Designing a small helical binder against the MgtE intracellular domain

How can a small protein hold a surface that is greasy in one place and positively charged in another? The target is the intracellular domain of the magnesium transporter MgtE, from Pseudomonadota. Its site is mostly helical. R14 and R17 bring positive charge, A15, A18, A19, A27 and A30 leave little side chain to grip, and L31, L102, L104, L105 and W106 offer oily surface. A binder must answer the charge without leaving the oily parts facing water. Every structure and every ranking here is computed by a prediction model, and none has been tested in an assay.

Target sequence: MLFRYFRSDDVFVRALRAAVASHRPAALHALLASHGDRAFAKALSDLSGRVIADALSMLPASNRAGVLNRLSLAARNRLRENEGSHARDSLYARSAASGSPLFLLW

The binder is an 85-residue minibinder of three helices, and helix 1 makes most of the predicted contacts. This is the first current lead.

Starting binder sequence: NSDKEEADRILDIIALMIMAALELIDEEKKSGGEDSSYKRILKAKLNTLEKILKEFKKEPPFKDEENKEMINLFYEIAKKLKKLV

Folding the sequences together gives this model.
């Protein structure tokens, strides 16, 4: 099945990292919707605390708890260390202004 | 190491393009193929993605063998996606 072939952790983690780095919440929401909380949190658990924090700030509040609760212990620790820095300000507002549909990215 | 950073940036963007193509394929299947403009746009985008990856196979933008293998994987994925459209 194609989804199984394209759900390799390496491909998904790279796409997730690109969506966060480019400040594209619509892309991030689509990745969450297509893969579910468990796979999404598993992919985030491979990333830095900063990237995890940025990703969570771009998610709707209703999705954050589900993803946060499924992060690995190591990932939660990295996120907790990042929380010792300044609170993230309006990345969501900036991303919303630049968020275009995925099929228009090309 | 700037080579590794450039490779990750390129590979991450290509991975996002692959995931976007998967989303478009899924949307096309849900519509039952009623919107032929979706199919035409999707074919054009997949052709472009395949051509980009073919050029990267021919003249890799980075030297690391693991990243070259990732280009090969992405190229095979793009070819399979084209067959579904």
């Amino acid at each position: 099945m194609l989804f199984r072939y394209f759900r390799s952790d390496d491909v998904f983690v790279r796409a997730l990292r690109a969506a966060v780095a480019s400040h594209r919440p619509a892309a991030l929401h689509a990745l969450l919707a297509s893969h579910g909380d468990r796979a999404f949190a598993k992919a985030l658990s491979d990333l830095s605390g900063r990237v995890i924090a940025d990703a969570l700030s771009m998610l709707p509040a209703s999705n954050r708890a589900g993803v946060l609760n499924r992060l690995s212990l190591a990932a939660r620790n990295r996120l907790r260390e990042n929380e010792g820095s300044h609170a993230r300000d309006s990345l969501y507002a900036r991303s919303a202004a630049s968020g275009s549909p995925l099929f228009l990215l090309w | 190491n700037s080579d590794k950073e450039e490779a990750d940036r390129i590979l991450d963007i290509i991975a996002l393009m692959i995931m976007a193509a998967l989303e478009l394929i899924d949307e096309e299947k849900k519509s039952g193929g009623e919107d032929s403009s979706y199919k035409r746009i999707l074919k054009a985008k997949l052709n472009t993605l395949e051509k980009i990856l073919k050029e990267f196979k021919k003249e890799p933008p980075f030297k690391d063998e693991e990243n070259k293998e990732m280009i090969n994987l992405f190229y095979e994925i793009a070819k399979k996606l084209k067959k579904l459209v």

What happens when four helix 1 residues change together, as D12N+A15S+M17F+L22M? In the lead, binder D12 forms salt bridges with target R14 and R17 and also packs against A18. Binder A15 rests on target V11, R14 and A15, M17 lies on W106, and L22 has no steady contact. The mutant is inferior by the score, so the lead stays. The model gives it no pose firm enough to read new contacts from. Losing the charge of D12 probably weakens its pairing with the arginines, but the four substitutions cannot be separated.

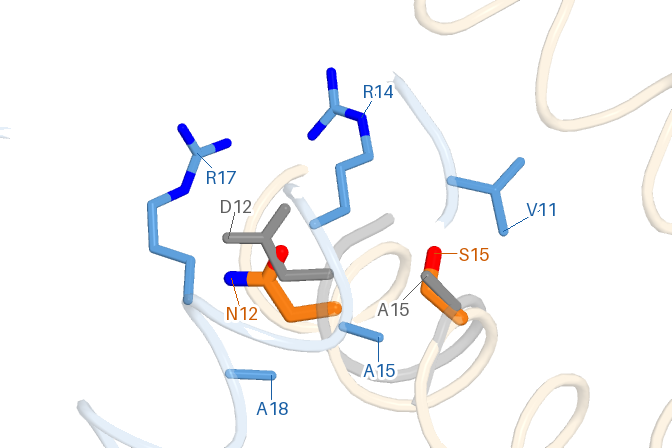
Close-up of D12N and A15S laid onto the earlier pose, with old side chains gray, new ones orange and target residues V11, R14, A15, R17 and A18 blue. The close-ups each come from a single predicted structure, whose polar contacts are dashed; the text follows the consensus of the predictions, so the two can differ.

Consider D8S+D12L+L22I+E23P, again in helix 1. Binder D8 forms a salt bridge with target R14, D12 holds R14 and R17, L22 has no steady contact, and E23 only grazes A30. How does the mutant compare? By the score it is inferior, and the lead is kept. Its placement is too uncertain to show what the new residues touch. Leucine cannot pair with the arginines as aspartate does, and proline tends to disrupt helices; either may contribute.

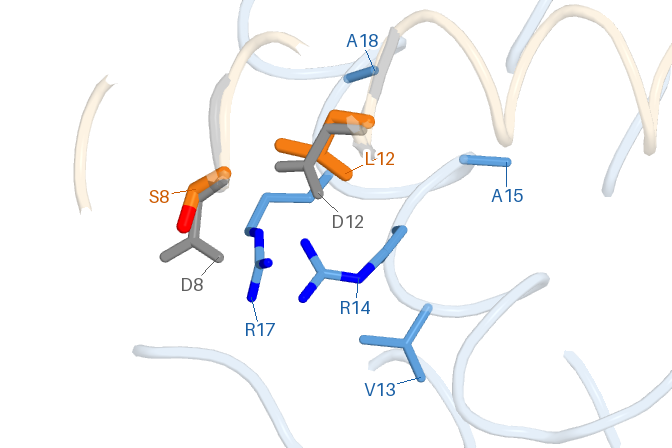
Close-up of D12L and D8S laid onto the earlier pose, with target residues V13, R14, A15, R17 and A18.

Can two helix 1 side chains be lengthened at once, as D8E+L16M? D8 has its salt bridge with target R14, and binder L16 packs against target A15 and A18. The answer is a mutant inferior by the score, and the lead does not change. No reliable pose comes with it. Since glutamate keeps the negative charge, loss of charge cannot be the reason, and the contacts offer no other.

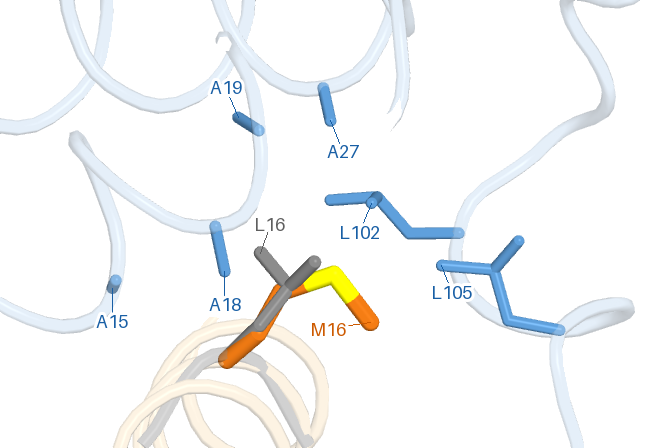
Close-up of L16M laid onto the earlier pose, with target residues A15, A18, A19, A27, L102 and L105.

What does a single small trim do, L22V, at a helix 1 position with no steady target contact? This mutant is superior by the score and becomes the current lead. V22 now packs against target L2 and F3. Nearby, binder L16 gains F103, M19 gains F3 and I25 gains L2. The likely reason is the added oily contact, in which several binder residues share.

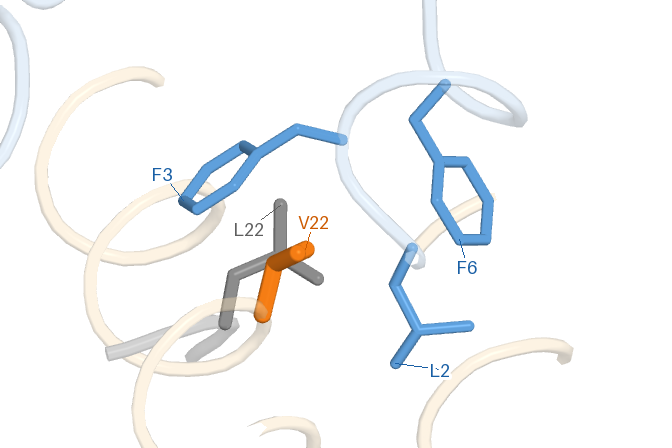
Close-up of L22V, with target residues L2, F3 and F6.

Now take D8S alone. D8 still forms its salt bridge with target R14, and serine is shorter and uncharged. Is the charge needed here? The mutant is superior by the score and is carried forward. S8 makes a hydrogen bond to target R17 instead, while binder M19 loses its contact with F12. These contacts do not explain the gain, but they suggest that the salt bridge at position 8 is dispensable.

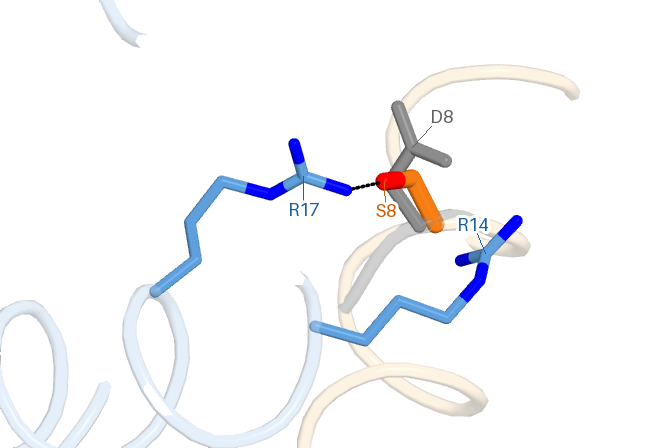
Close-up of D8S, with target residues R14 and R17.

How does a polar side chain fare at position 17 of helix 1? The substitution is M17Q, and M17 packs against target L102 and W106. The result is inferior by the score, so the lead holds. Q17 makes hydrogen bonds to the backbone of L102 and W106 and packs on L105, yet binder L16 loses F103 and I52, in helix 2, loses L105. Probably the polar group is a poor exchange for an oily one on this greasy patch.

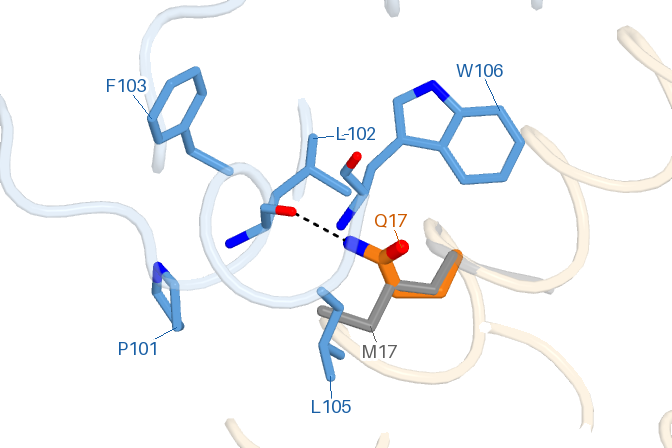
Close-up of M17Q, with target residues P101, L102, F103, L105 and W106.

Four substitutions spread over three helices come next: L16N+D26N+T48A+L73V. Binder L16 packs against target A15, A18, A19 and F103. The others touch lightly: D26 on M1 and L2, T48 on L105, L73 on R7. What becomes of the interface? The mutant is far inferior by the score and is set aside. The predicted pose itself shifts; N16 only brushes A26, N26 and A48 have no steady contact, and V73 packs on V11 and A15. Putting polar asparagine in place of an oily leucine is a plausible cause, though not an isolated one.

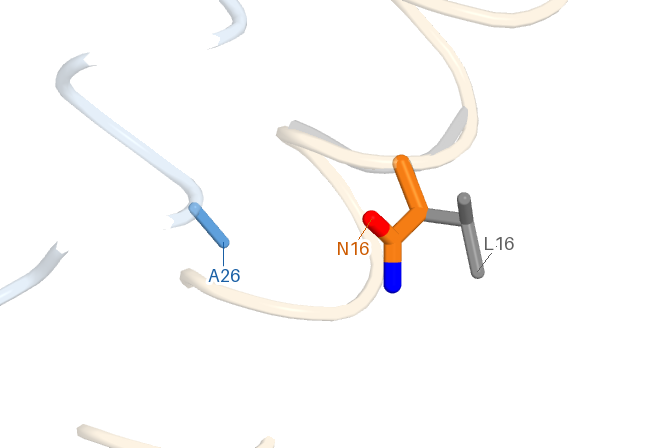
Close-up of L16N, with the old binder laid onto the new pose and target residue A26.

Is negative charge all that position 12 needs? D12E+L81M keeps the charge on a longer side chain. D12 pairs with target R14 and R17, and L81, in helix 3, packs on F6. By the score the mutant is far inferior, leaving the lead in place. The model does not settle on a pose. Perhaps the extra length suits the site badly, but L81M changes too, so the cause stays open.

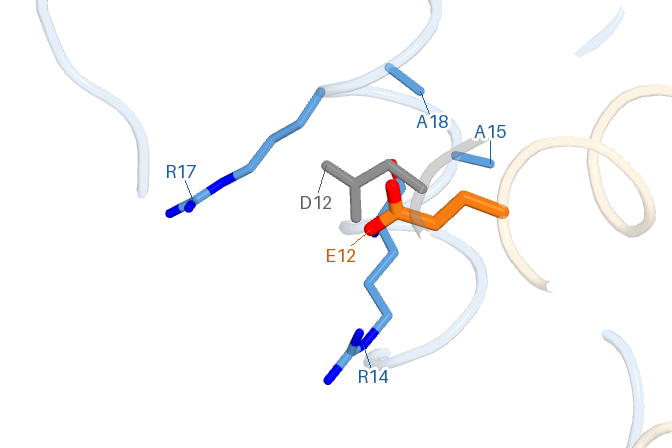
Close-up of D12E, with target residues R14, A15, R17 and A18.

What if a much larger side chain enters helix 1, in I13M+A15W? Binder I13 packs against target L102 and F103, and the small A15 sits on V11, R14 and A15. Far inferior by the score, this mutant leaves the lead as it was. Its pose is not dependable. Tryptophan is far bulkier than alanine, so crowding is a reasonable suspicion, with I13M as a second possible contributor.

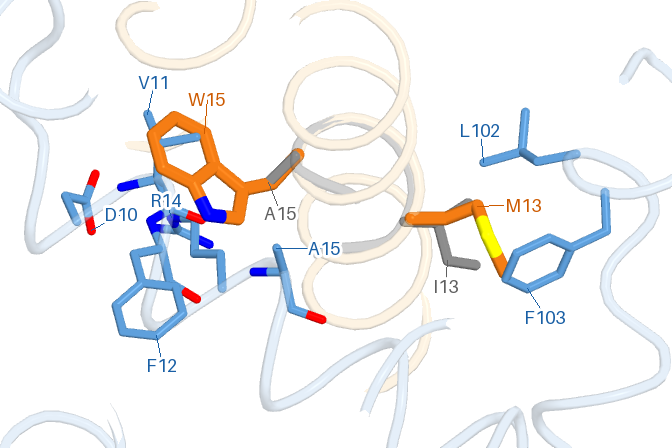
Close-up of A15W and I13M laid onto the earlier pose, with target residues D10, V11, F12, R14, A15, L102 and F103.

The same alanine can also be made polar, as in A15N+L49E. A15 has the contacts just described, and L49, in helix 2, lightly touches target W106. Does this pair do any better? It is far inferior by the score, and the lead remains. Again the predicted placement cannot be trusted. Both substitutions bring polarity to places that held oily side chains, which may be the trouble, but neither can be blamed alone.

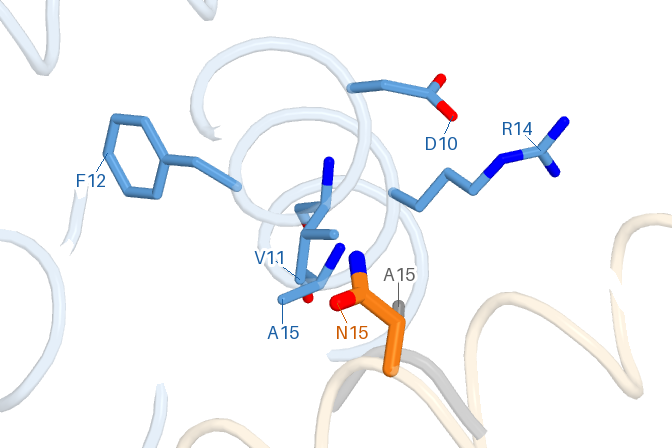
Close-up of A15N laid onto the earlier pose, with target residues D10, V11, F12, R14 and A15.

Would an aromatic ring serve at position 18? In I18F, the helix 1 isoleucine that packs against target V11 becomes phenylalanine. The mutant proves far inferior by the score, so I18 is retained. No new contact can be read with confidence. As both residues are oily, the likelier problem is the size or shape of the ring.

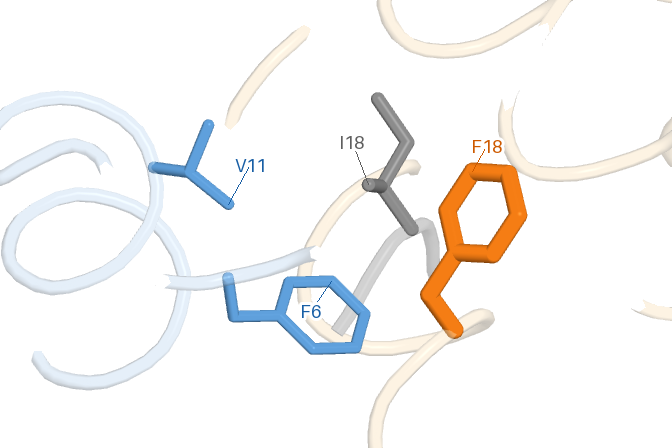
Close-up of I18F, with target residues F6 and V11.

Two charges near the end of helix 1 are removed in E23I+D26N. Binder E23 lightly touches target A30 and S34, and D26 lightly touches M1 and L2. Does the site miss them? No: the mutant is superior by the score and becomes the current lead. I23 packs against A30, L31, S34 and L102, while N26 has no steady contact. Some neighbors shift, with binder L16 trading F103 for L105 and I13 losing L102 and F103. Isoleucine's oily contact is the likelier source of the gain, though the two substitutions are not separated.

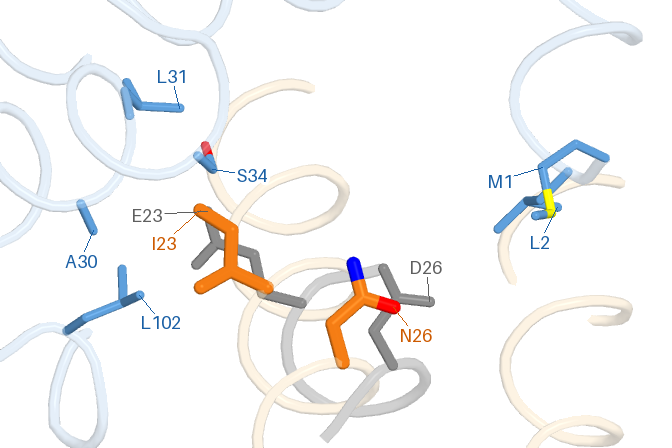
Close-up of E23I and D26N, with target residues M1, L2, A30, L31, S34 and L102.

Can an aromatic residue take over from D12? D12Y is tested alone, where D12 has salt bridges with target R14 and R17. The mutant is far inferior by the score and the lead stands. The model finds no trustworthy pose. Tyrosine is bulkier and normally uncharged, so it probably cannot replace the ionic pairing.

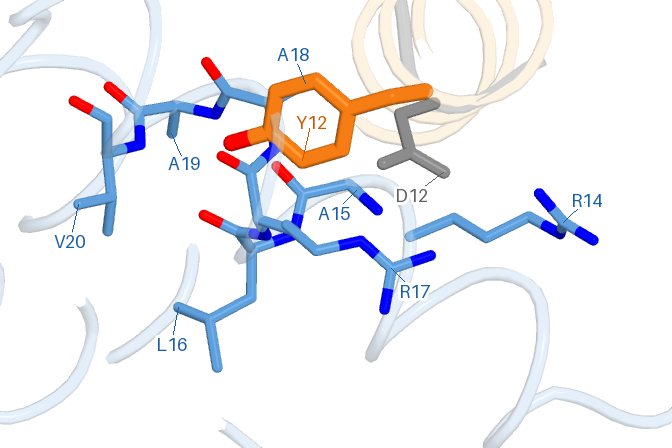
Close-up of D12Y laid onto the earlier pose, with target residues R14, A15, L16, R17, A18, A19 and V20.

Now four helix 1 substitutions arrive together: D12Q+A20W+V22L+I23V. D12 pairs with target R14 and R17, A20 packs on L102 and W106, V22 on F3, and I23 on A30, L31, S34 and L102. Where does this leave the design? Far inferior by the score, so nothing is carried forward. With no settled pose, new contacts cannot be named. Glutamine lacks the charge for a salt bridge, which may matter, but three other changes share the result.

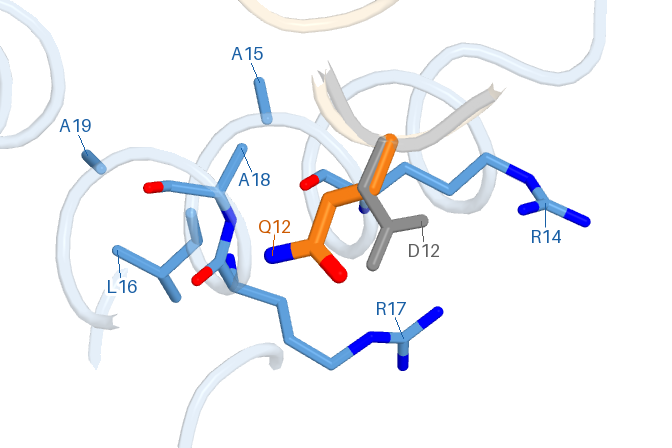
Close-up of D12Q laid onto the earlier pose, with target residues R14, A15, L16, R17, A18 and A19.

What does I13Q do by itself, now that binder I13 only grazes target A18? The mutant is level with the lead by the score, and the lead is kept. Q13 lightly touches A18, S22 and R24. An oily side chain with so little contact probably has little to lose.

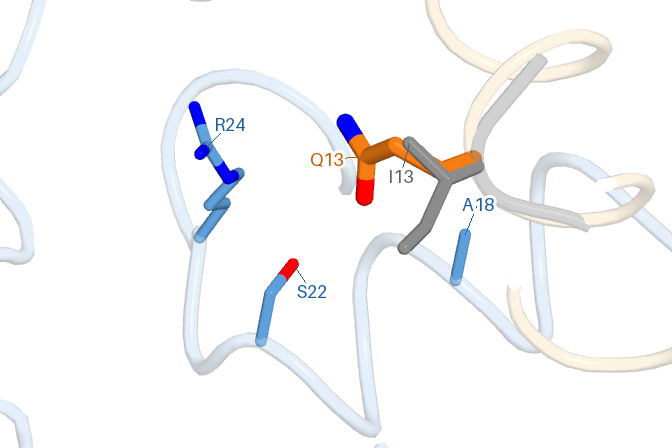
Close-up of I13Q, with target residues A18, S22 and R24.

Does more oily bulk help at position 20? A20L+M70I enlarges helix 1's A20, which packs on target L102 and W106, and reshapes helix 3's M70, which grazes D10. This mutant is superior by the score and is the new lead. L20 packs on A27 and I70 grazes R14, while binder L16 loses L105, I23 loses L102 and L24 loses F103. On balance the contacts do not explain the gain, nor which substitution brings it.

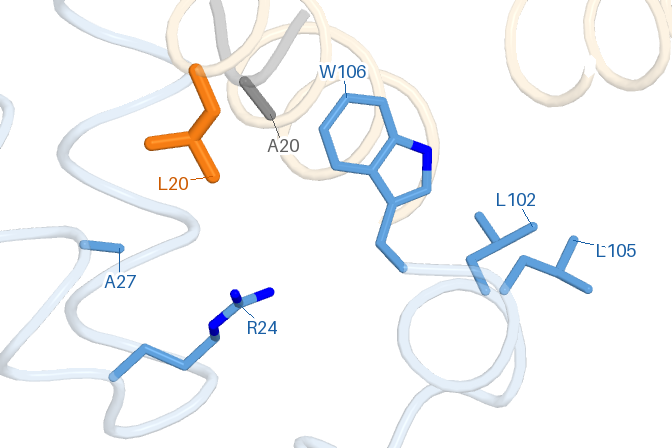
Close-up of A20L, with target residues R24, A27, L102, L105 and W106.

Finally, I13Q+A21L+L73T+F74L changes helices 1 and 3. Binder I13 packs on target L102 and F103, A21 grazes W106, L73 packs on F6, and F74 grazes V11 and R14. Is the set worth keeping? It is superior by the score, and it replaces the lead. Q13 hydrogen-bonds to S22, L21 packs on L105, L74 packs on V11, and T73 only grazes V11. Binder M17 and L24 also reach L105, and L20 reaches L104. The added oily contact around L104 and L105 is a likely reason, with credit shared among the four.

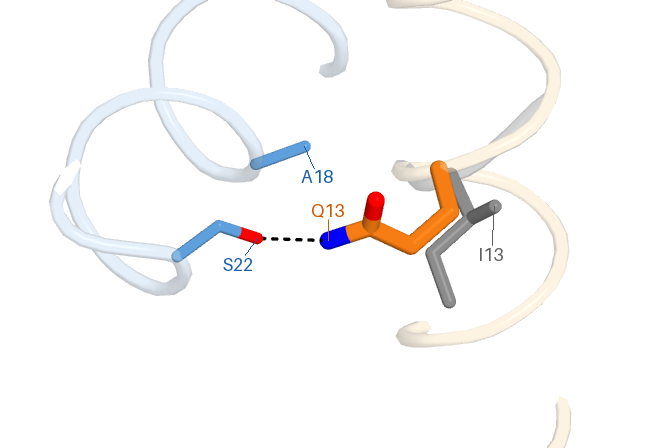
Close-up of I13Q, with the old binder laid onto the new pose and target residues A18 and S22.

This last mutant is the best design overall, far superior by the score to the starting binder, and its predicted interface is confident.

Final binder sequence: NSDKEEASRILDQIALMIMLLVILINEEKKSGGEDSSYKRILKAKLNTLEKILKEFKKEPPFKDEENKEIINTLYEIAKKLKKLV

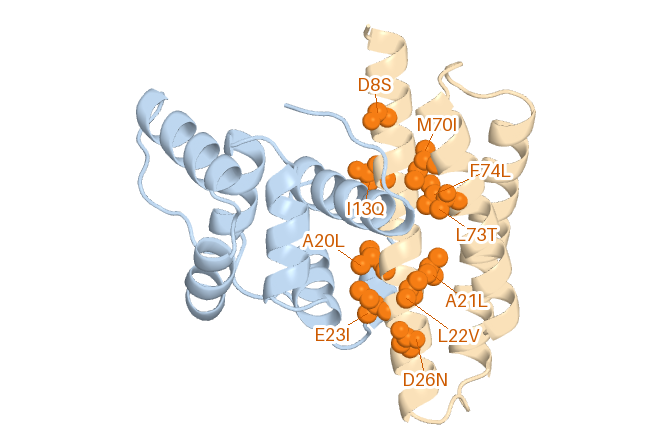
The whole final complex, with the target pale blue, the binder pale orange and the side chains that differ from the start as orange spheres.

What, then, does this target want from a binder? The predictions favor a helix 1 with one well-placed negative charge and oily side chains around it. D12 is the anchor, in salt bridges with target R14 and R17. Asparagine, leucine, glutamate, tyrosine and glutamine all rank lower there, though only tyrosine is tried alone. Position 8 is different: serine alone ranks higher than aspartate.

Binder A15 is best left small, since serine, tryptophan and asparagine all appear in lower-ranked mutants, always with other changes. L16 and M17 are best kept oily; glutamine at 17 loses on its own, while the evidence at 16 comes from combinations. I18 should not become phenylalanine. Valine at 22 helps by itself, and isoleucine at 23 and leucine at 20 and 21 sit in favored combinations, facing target A27, A30, L31, L104 and L105. Position 13 tolerates glutamine, which can reach target S22. In helix 3, I70 and L74 belong to favored sets, but their own share is unknown.

The things to avoid are replacing D12, adding bulk or polarity at A15, and putting polar groups where helix 1 meets the leucines.